The target was the molybdopterin synthase sulfur carrier subunit from a Calditrichota bacterium.

Target sequence: MKVKVLFFALGRELVGAEELEMTLPEGAKAAMLIERINEQYPRFRELPSYMIAVNMVFADSGTVLTSGDEVAIIPPVSGG

Starting antibody Fv, numbered sequentially along each chain (H: heavy, L: light, target residues unprefixed): VH: EVQLVESGGGLVQPKGSLKLSCAASGFTFSDYPMNWVRQAPGKGLEWVARIRAKRRNYVTYYADSVKDRFTISRDDSQSMLYLQMNNLKTEDTAMYYCVRGLPAYWGQGTSVTVSS VL: DIQMTQSPASLSASVGETVTITCRASGNIDKQLAWFQQKQGKSPQLLVYNADNLFDGVPSRFSGSGSGTQYSLKINSLQPEDFGSYYCQHTDEKLWTFGGGTKLEIK

Co-folded model of the target and the binder:
């Protein structure tokens, strides 16, 4: 199955892209997506924290993905 | 830091019109969905409208209570969110908040009073 | 559309106590729920997203839980700064729906 990954703020800098297309096994969770990103873009581990949203609704690493999902990796804006 | 500053509130007569503005800073405005949420005096929060980000073609959604009277819009080049309010009613009296989605960050609000 | 029923509408508690606020959704919302704190005269601030994820900078004495139609916000060892109003919110890609609110007052 194919999903689109969106990066924001520092996440874009560490990956070098605003978005990527990822191919995952059927029934894969967001955790597997994160693992694949870390494998292909080792600097992504430098991101201290982030939230996951699927189709613009907050989710977590245990969320099961489906084909055509849009997965956003959103670093929080701390303090302010 | 994320900052959202609303303006354009005031006193207006029933059936009148008012346009609210929200100036955004501290984030890439065009990447985020934006919302208006209102709170009548002494009451709870009521979602009013949403406009999605540029990559979602700026699709809009409205609460039934304001549909066909209110129009949400944005100008990404100026990092501005707007709410055009037409045919205002006394029940539209509220503090109006500009709210970013993903995650929710709130402005300070701008007050709208609809009274004869 | 999903309706959110929040209870209690008001609550009195002392500093150091533990309180729980609940939200019931009219249908399954699959943890698509956030909690907000609003202090008097201020705008709301995010505490919890996705039912049980604590937002950055929020003290660990706050926690969210629940699934399906039933959700709770728990505040352990209340501090003076915790008094105010609390709202749950169902988040959807189209619509937002807020609970009616809970006013937490010092006893």

All structures and outcomes described here were computational predictions, and none was confirmed by experiment.

## Design 1: H:R55V + L:N50F

Our model estimated that H:R55V + L:N50F greatly diminished binding relative to the starting antibody. H:R55, in CDR-H2, had lain against the target's L6 and formed a salt bridge with E70. L:N50, in CDR-L2, had rested against F58 and A59 while hydrogen bonding to D60. Neither hydrophobic replacement could supply those polar interactions, but the variant could not be placed reliably on the target, and the two effects could not be separated.

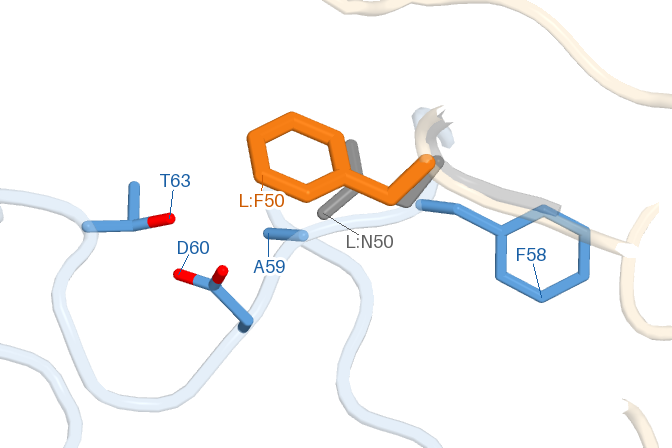
L:N50F beside target residues F58, A59, D60 and T63, with the old side chain in gray, the new one in orange and the target residues in blue. Here and below, any dashes link polar atoms that lie close in one sampled model; the description keeps to bonds found in a majority of the models.

## Design 2: H:L102A

Introducing H:L102A into the starting antibody sharply lowered its predicted affinity. This CDR-H3 leucine had sat against M56, F58 and I74, a hydrophobic patch on the target. With alanine, no convincing binding arrangement emerged. A methyl group was probably too small to cover the patch, suggesting that the leucine was an anchor for the interface.

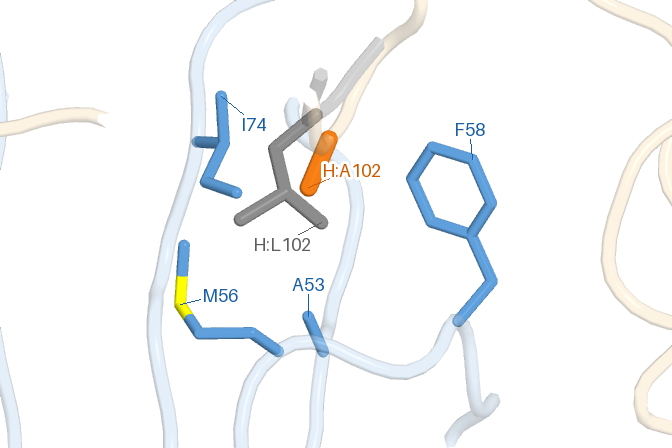
H:L102A with target residues A53, M56, F58 and I74.

## Design 3: H:Y32F + L:T91V

In the H:Y32F + L:T91V variant, predicted recognition of the target improved over the start, and this design became the current lead. In CDR-H1, H:F32 kept the tyrosine's contact with F8 and also reached I74. In CDR-L3, L:T91 had only grazed V57, whereas the valine settled against F58. Nearby, L:A34 met F58 and L:Q32 hydrogen bonded to its backbone, although H:L102 lost I74, H:P103 lost F58 and L:D56 lost P76.

Both replacements removed a hydroxyl while roughly preserving shape, which plausibly made burial against a nonpolar surface easier. Neither was tried alone, so the credit belonged to the pair.

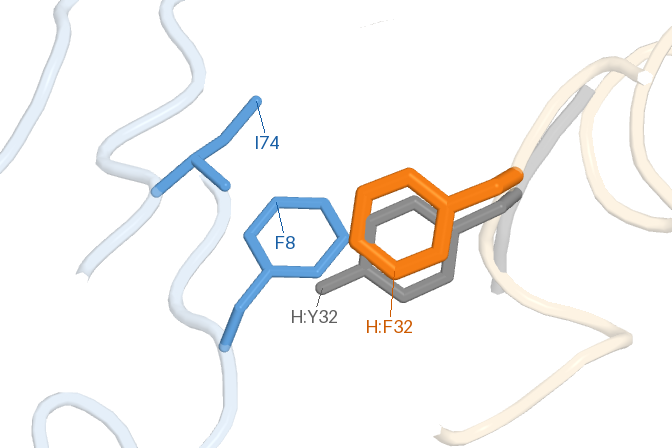
H:Y32F with target residues F8 and I74.

## Design 4: H:R55S + H:P103F

Next to the current lead, the H:R55S + H:P103F variant was predicted to bind far worse. H:R55 had contacted the target's L6 and paired with E70, while H:P103 in CDR-H3 had leaned on M51. The new complex was too uncertain to interpret. Serine lacked the arginine's reach and charge, and phenylalanine put a bulky ring where proline had constrained the loop, so either replacement could have been responsible.

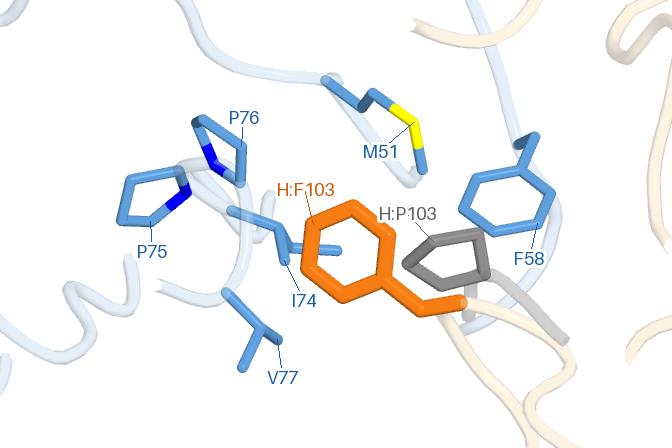
H:P103F with target residues M51, F58, I74, P75, P76 and V77.

## Design 5: H:Y105Q

Our model estimated that H:Y105Q weakened binding compared with the current lead. The tyrosine, at the end of CDR-H3, had only brushed V77. Glutamine made no lasting contact with the target, and H:F32 also came away from I74. The aromatic ring may therefore have helped to position its neighbours as well as touching the target.

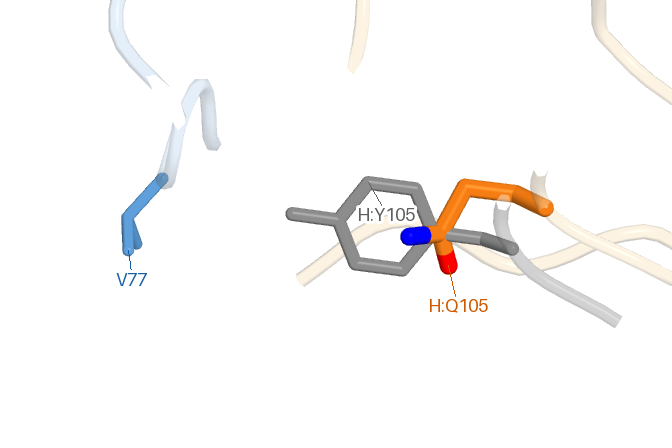
H:Y105Q with target residue V77.

## Design 6: L:D92S

Introducing L:D92S left predicted affinity about the same, and the current lead was retained. Aspartate and serine alike only skimmed V57 from CDR-L3. The hydrogen bond between L:Q32 and the F58 backbone disappeared, which suggested that neither this bond nor the charge on L:D92 was essential.

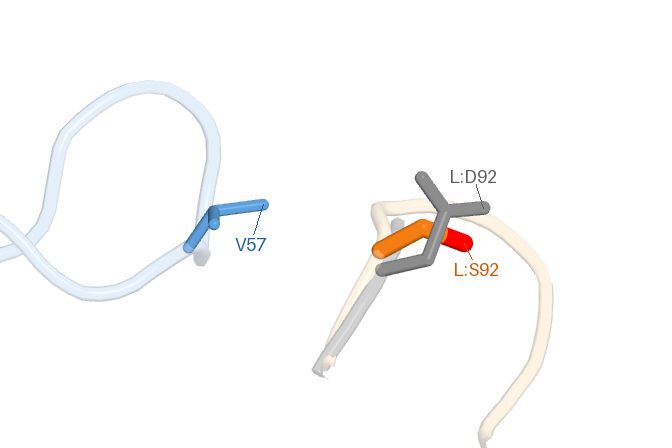
L:D92S with target residue V57.

## Design 7: H:F27I + H:L102M

In the H:F27I + H:L102M variant, modelled recognition was poorer than in the current lead. H:I27, in CDR-H1, pressed against V77, which the phenylalanine had scarcely reached. H:M102 kept the leucine's contacts with M56 and F58 and added A53 and V57, while L:E93 met N55.

These broader contacts did not explain the decline. Ordering a flexible methionine may have carried a cost, or removing H:F27 may have unsettled its loop, but the paired replacements left the cause open.

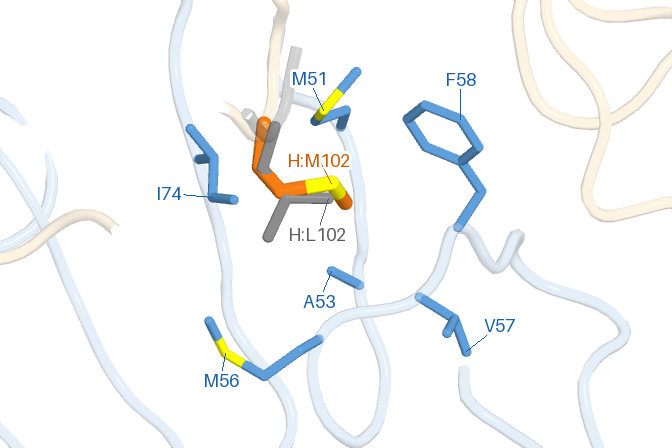
H:L102M with target residues M51, A53, M56, V57, F58 and I74.

## Design 8: L:N53D

Next to the current lead, the L:N53D variant was expected to bind worse. The neutral asparagine in CDR-L2 had lain at the fringe of D60, and aspartate placed a negative charge beside that carboxylate. L:N50 lost its hydrogen bond to D60, and L:Q32 and L:A34 lost their interactions with F58, although H:P103 regained contact with that residue. Repulsion was the likely cause, particularly as the loop already carried the acidic L:D52.

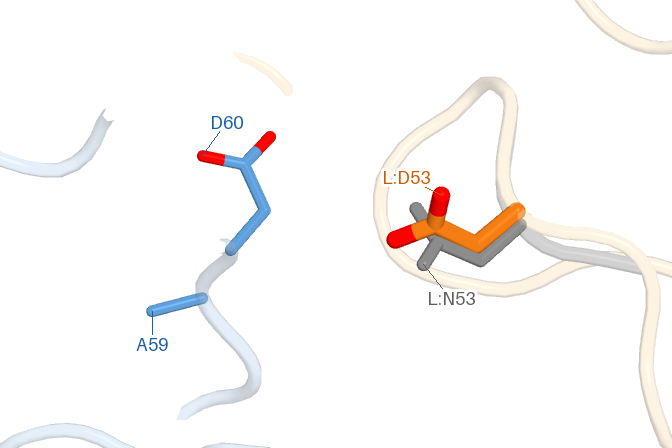
L:N53D with target residues A59 and D60.

## Design 9: H:A104E

Our model estimated that H:A104E greatly boosted binding, and the replacement joined H:Y32F + L:T91V in the current lead. The CDR-H3 alanine had made no consistent contact, whereas glutamate reached F58. L:F55 engaged M51 and L:V91 engaged V57, while H:P103 left M51 and both L:Q32 and L:A34 gave up their interactions with F58.

The glutamate formed no salt bridge with the target. Its longer side chain may have helped by lying against F58 and reseating the surrounding loops, though the contacts only partly explained so large a gain.

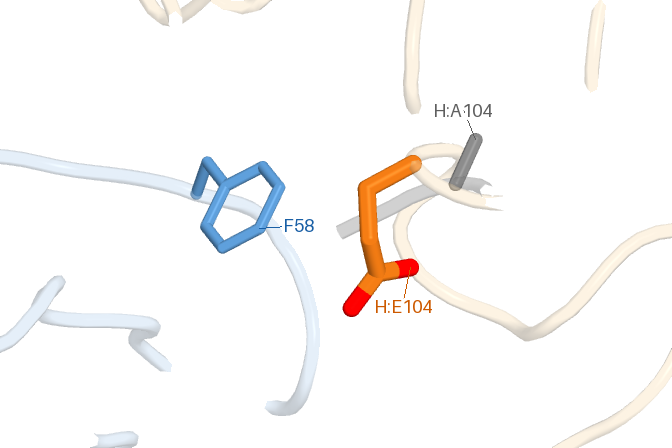
H:A104E with target residue F58.

## Design 10: L:Y49R

Introducing L:Y49R into the current lead severely reduced its predicted affinity. This framework tyrosine had lain against M51 and F58. Arginine still touched both, but H:E104 lost F58 and L:F55 lost M51. A flexible, charged side chain was probably a poor substitute for an aromatic ring on this hydrophobic surface, even though it reached the same residues.

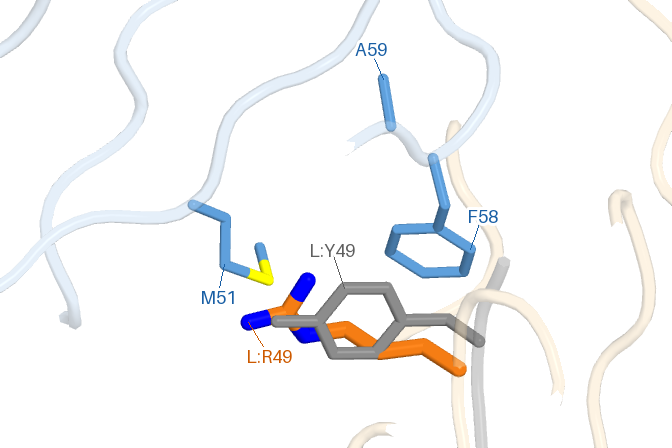
L:Y49R with target residues M51, F58 and A59.

## Design 11: H:R56K

In the H:R56K variant, computed recognition improved over the current lead, and the lysine was carried forward. Both side chains formed a salt bridge from CDR-H2 to E70, so the contacts offered no clear explanation. Lysine's smaller charged group may simply have fitted more comfortably beside H:R55.

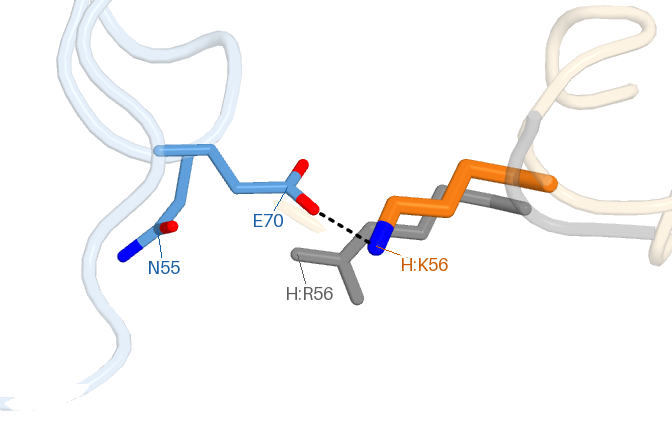
H:R56K with target residues N55 and E70.

## Design 12: H:F32L

Compared with the current lead, the H:F32L variant was predicted to bind less well. The phenylalanine had rested on I74, whereas leucine contacted M56 instead. Hydrophobicity alone seemed insufficient at this CDR-H1 position, where the longer, flat ring probably fitted better against the target strand carrying I74.

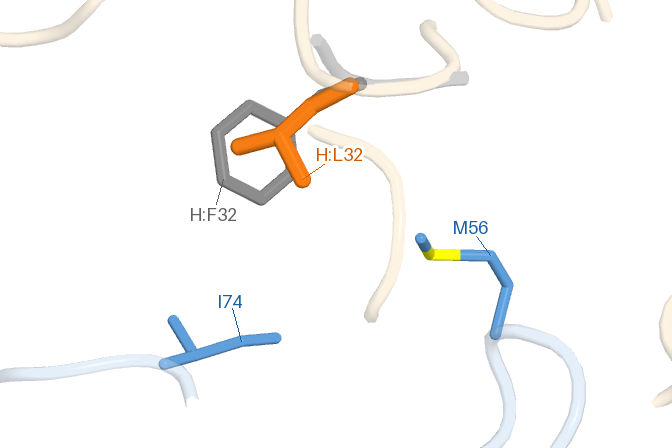
H:F32L with target residues M56 and I74.

## Design 13: L:D92S

Our model estimated that L:D92S, now made alongside H:A104E and H:R56K, left binding essentially unchanged, and it was not kept. Either side chain again made only glancing contact with V57. The same result in two backgrounds suggested a peripheral position with little need for its carboxylate.

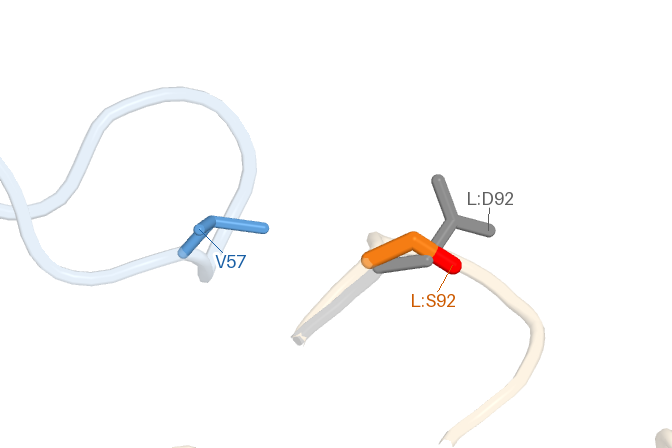
L:D92S beside target residue V57.

## Design 14: H:R55K

Introducing H:R55K lowered predicted affinity. In the current lead, H:R55 lay along the target's L6 and formed salt bridges with both E19 and E70, despite the nearby positive charge of K4. Lysine retained the contacts with L6 and E19 and remained close to K4, but lost E70. Arginine's broad guanidinium group could apparently span the glutamates in a way that lysine's amine could not. The same exchange that had helped at H:56 was thus unfavorable one residue away.

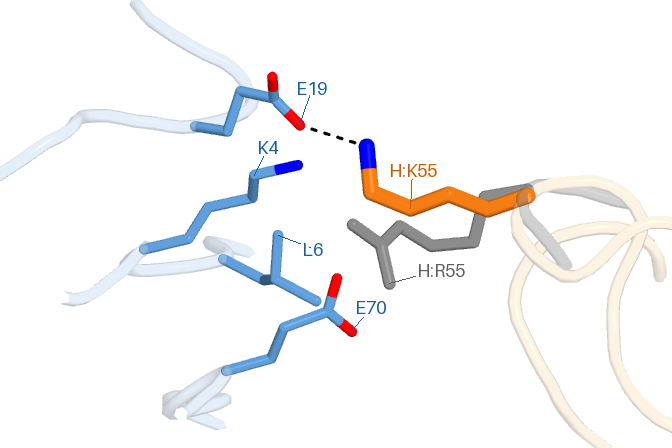
H:R55K with target residues K4, L6, E19 and E70.

## Design 15: H:P33S + H:L102V

In the H:P33S + H:L102V variant, predicted recognition was far poorer than in the current lead. H:P33 in CDR-H1 had touched M56, and H:L102 had covered M56, V57 and F58. The model found no dependable placement for the variant. Both replacements removed nonpolar surface that had faced M56, and the outcome echoed H:L102A, although the shorter valine could not be blamed separately from the loss of the proline.

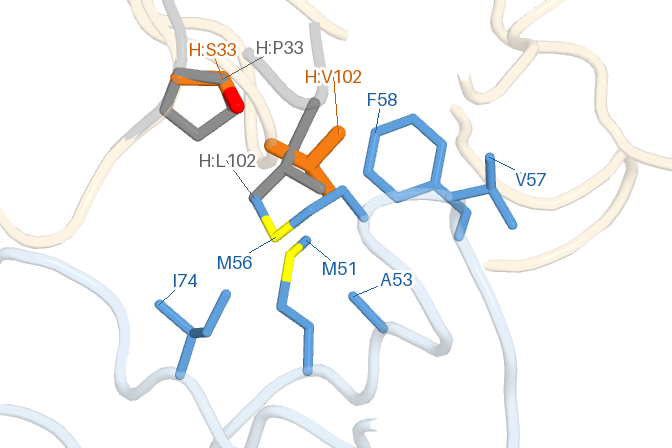
H:P33S + H:L102V with target residues M51, A53, M56, V57, F58 and I74.

## Design 16: H:R55Y

Next to the current lead, the H:R55Y variant was expected to bind much worse. Tyrosine preserved the contact with the target's L6 and removed the like charge near K4, but gave up the salt bridges to E19 and E70. H:Y105 also lost its contact with V77. Together with the milder decline for lysine, this suggested that pairing with the glutamates was the arginine's main contribution.

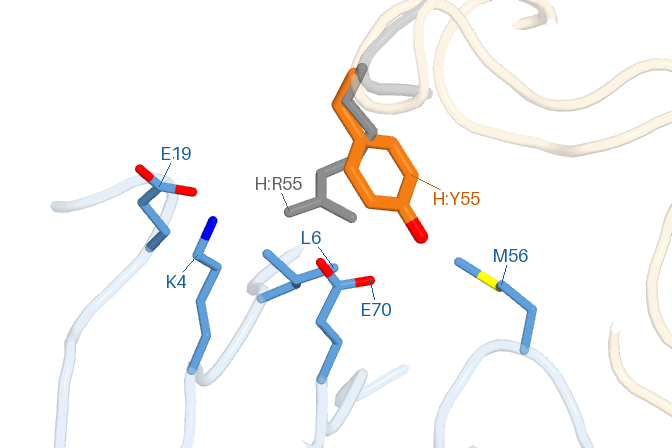
H:R55Y with target residues K4, L6, E19, M56 and E70.

## The final design

The best design overall was design 11, which carried H:Y32F + H:R56K + H:A104E + L:T91V. It was predicted to bind far better than the starting antibody, and its interface was modelled with confidence.

Final sequence: VH: EVQLVESGGGLVQPKGSLKLSCAASGFTFSDFPMNWVRQAPGKGLEWVARIRAKRKNYVTYYADSVKDRFTISRDDSQSMLYLQMNNLKTEDTAMYYCVRGLPEYWGQGTSVTVSS VL: DIQMTQSPASLSASVGETVTITCRASGNIDKQLAWFQQKQGKSPQLLVYNADNLFDGVPSRFSGSGSGTQYSLKINSLQPEDFGSYYCQHVDEKLWTFGGGTKLEIK

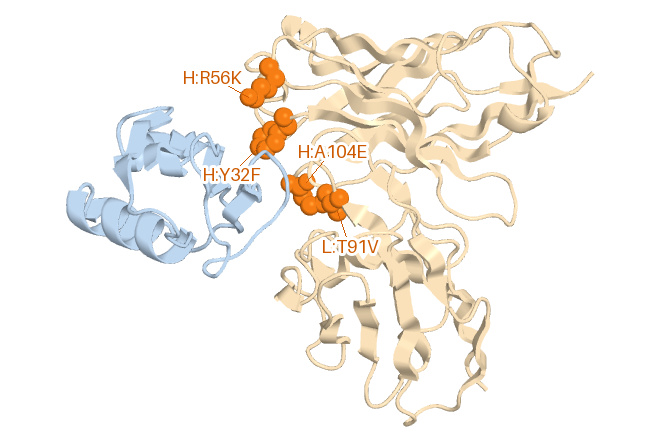
The whole final complex, with the target in pale blue, the binder in pale orange and the side chains that differ from the start as orange spheres.

## What the predictions favored

The predictions favored close, largely nonpolar coverage of the target's M51, M56, V57, F58 and I74. That meant leucine at H:102, phenylalanine at H:32 and tyrosine at L:49, with glutamate at H:104 reaching F58. Valine at L:91 and proline at H:33 belonged to this arrangement, though neither was tested alone, and tyrosine was preferred to glutamine at H:105, beside V77.

Around that patch, they favored complementary polar groups: arginine at H:55 to span E19 and E70, lysine at H:56 to pair with E70, and neutral asparagine at L:53 beside D60. The best design also retained the hydrogen bond from L:N50 to D60 and the salt bridge from H:D31 to R12, the latter never probed. L:92 accepted aspartate or serine.

The changes to avoid, on these predictions, were shortening H:L102, replacing H:R55, giving up the rings at H:32, H:105 or L:49, and adding negative charge near D60.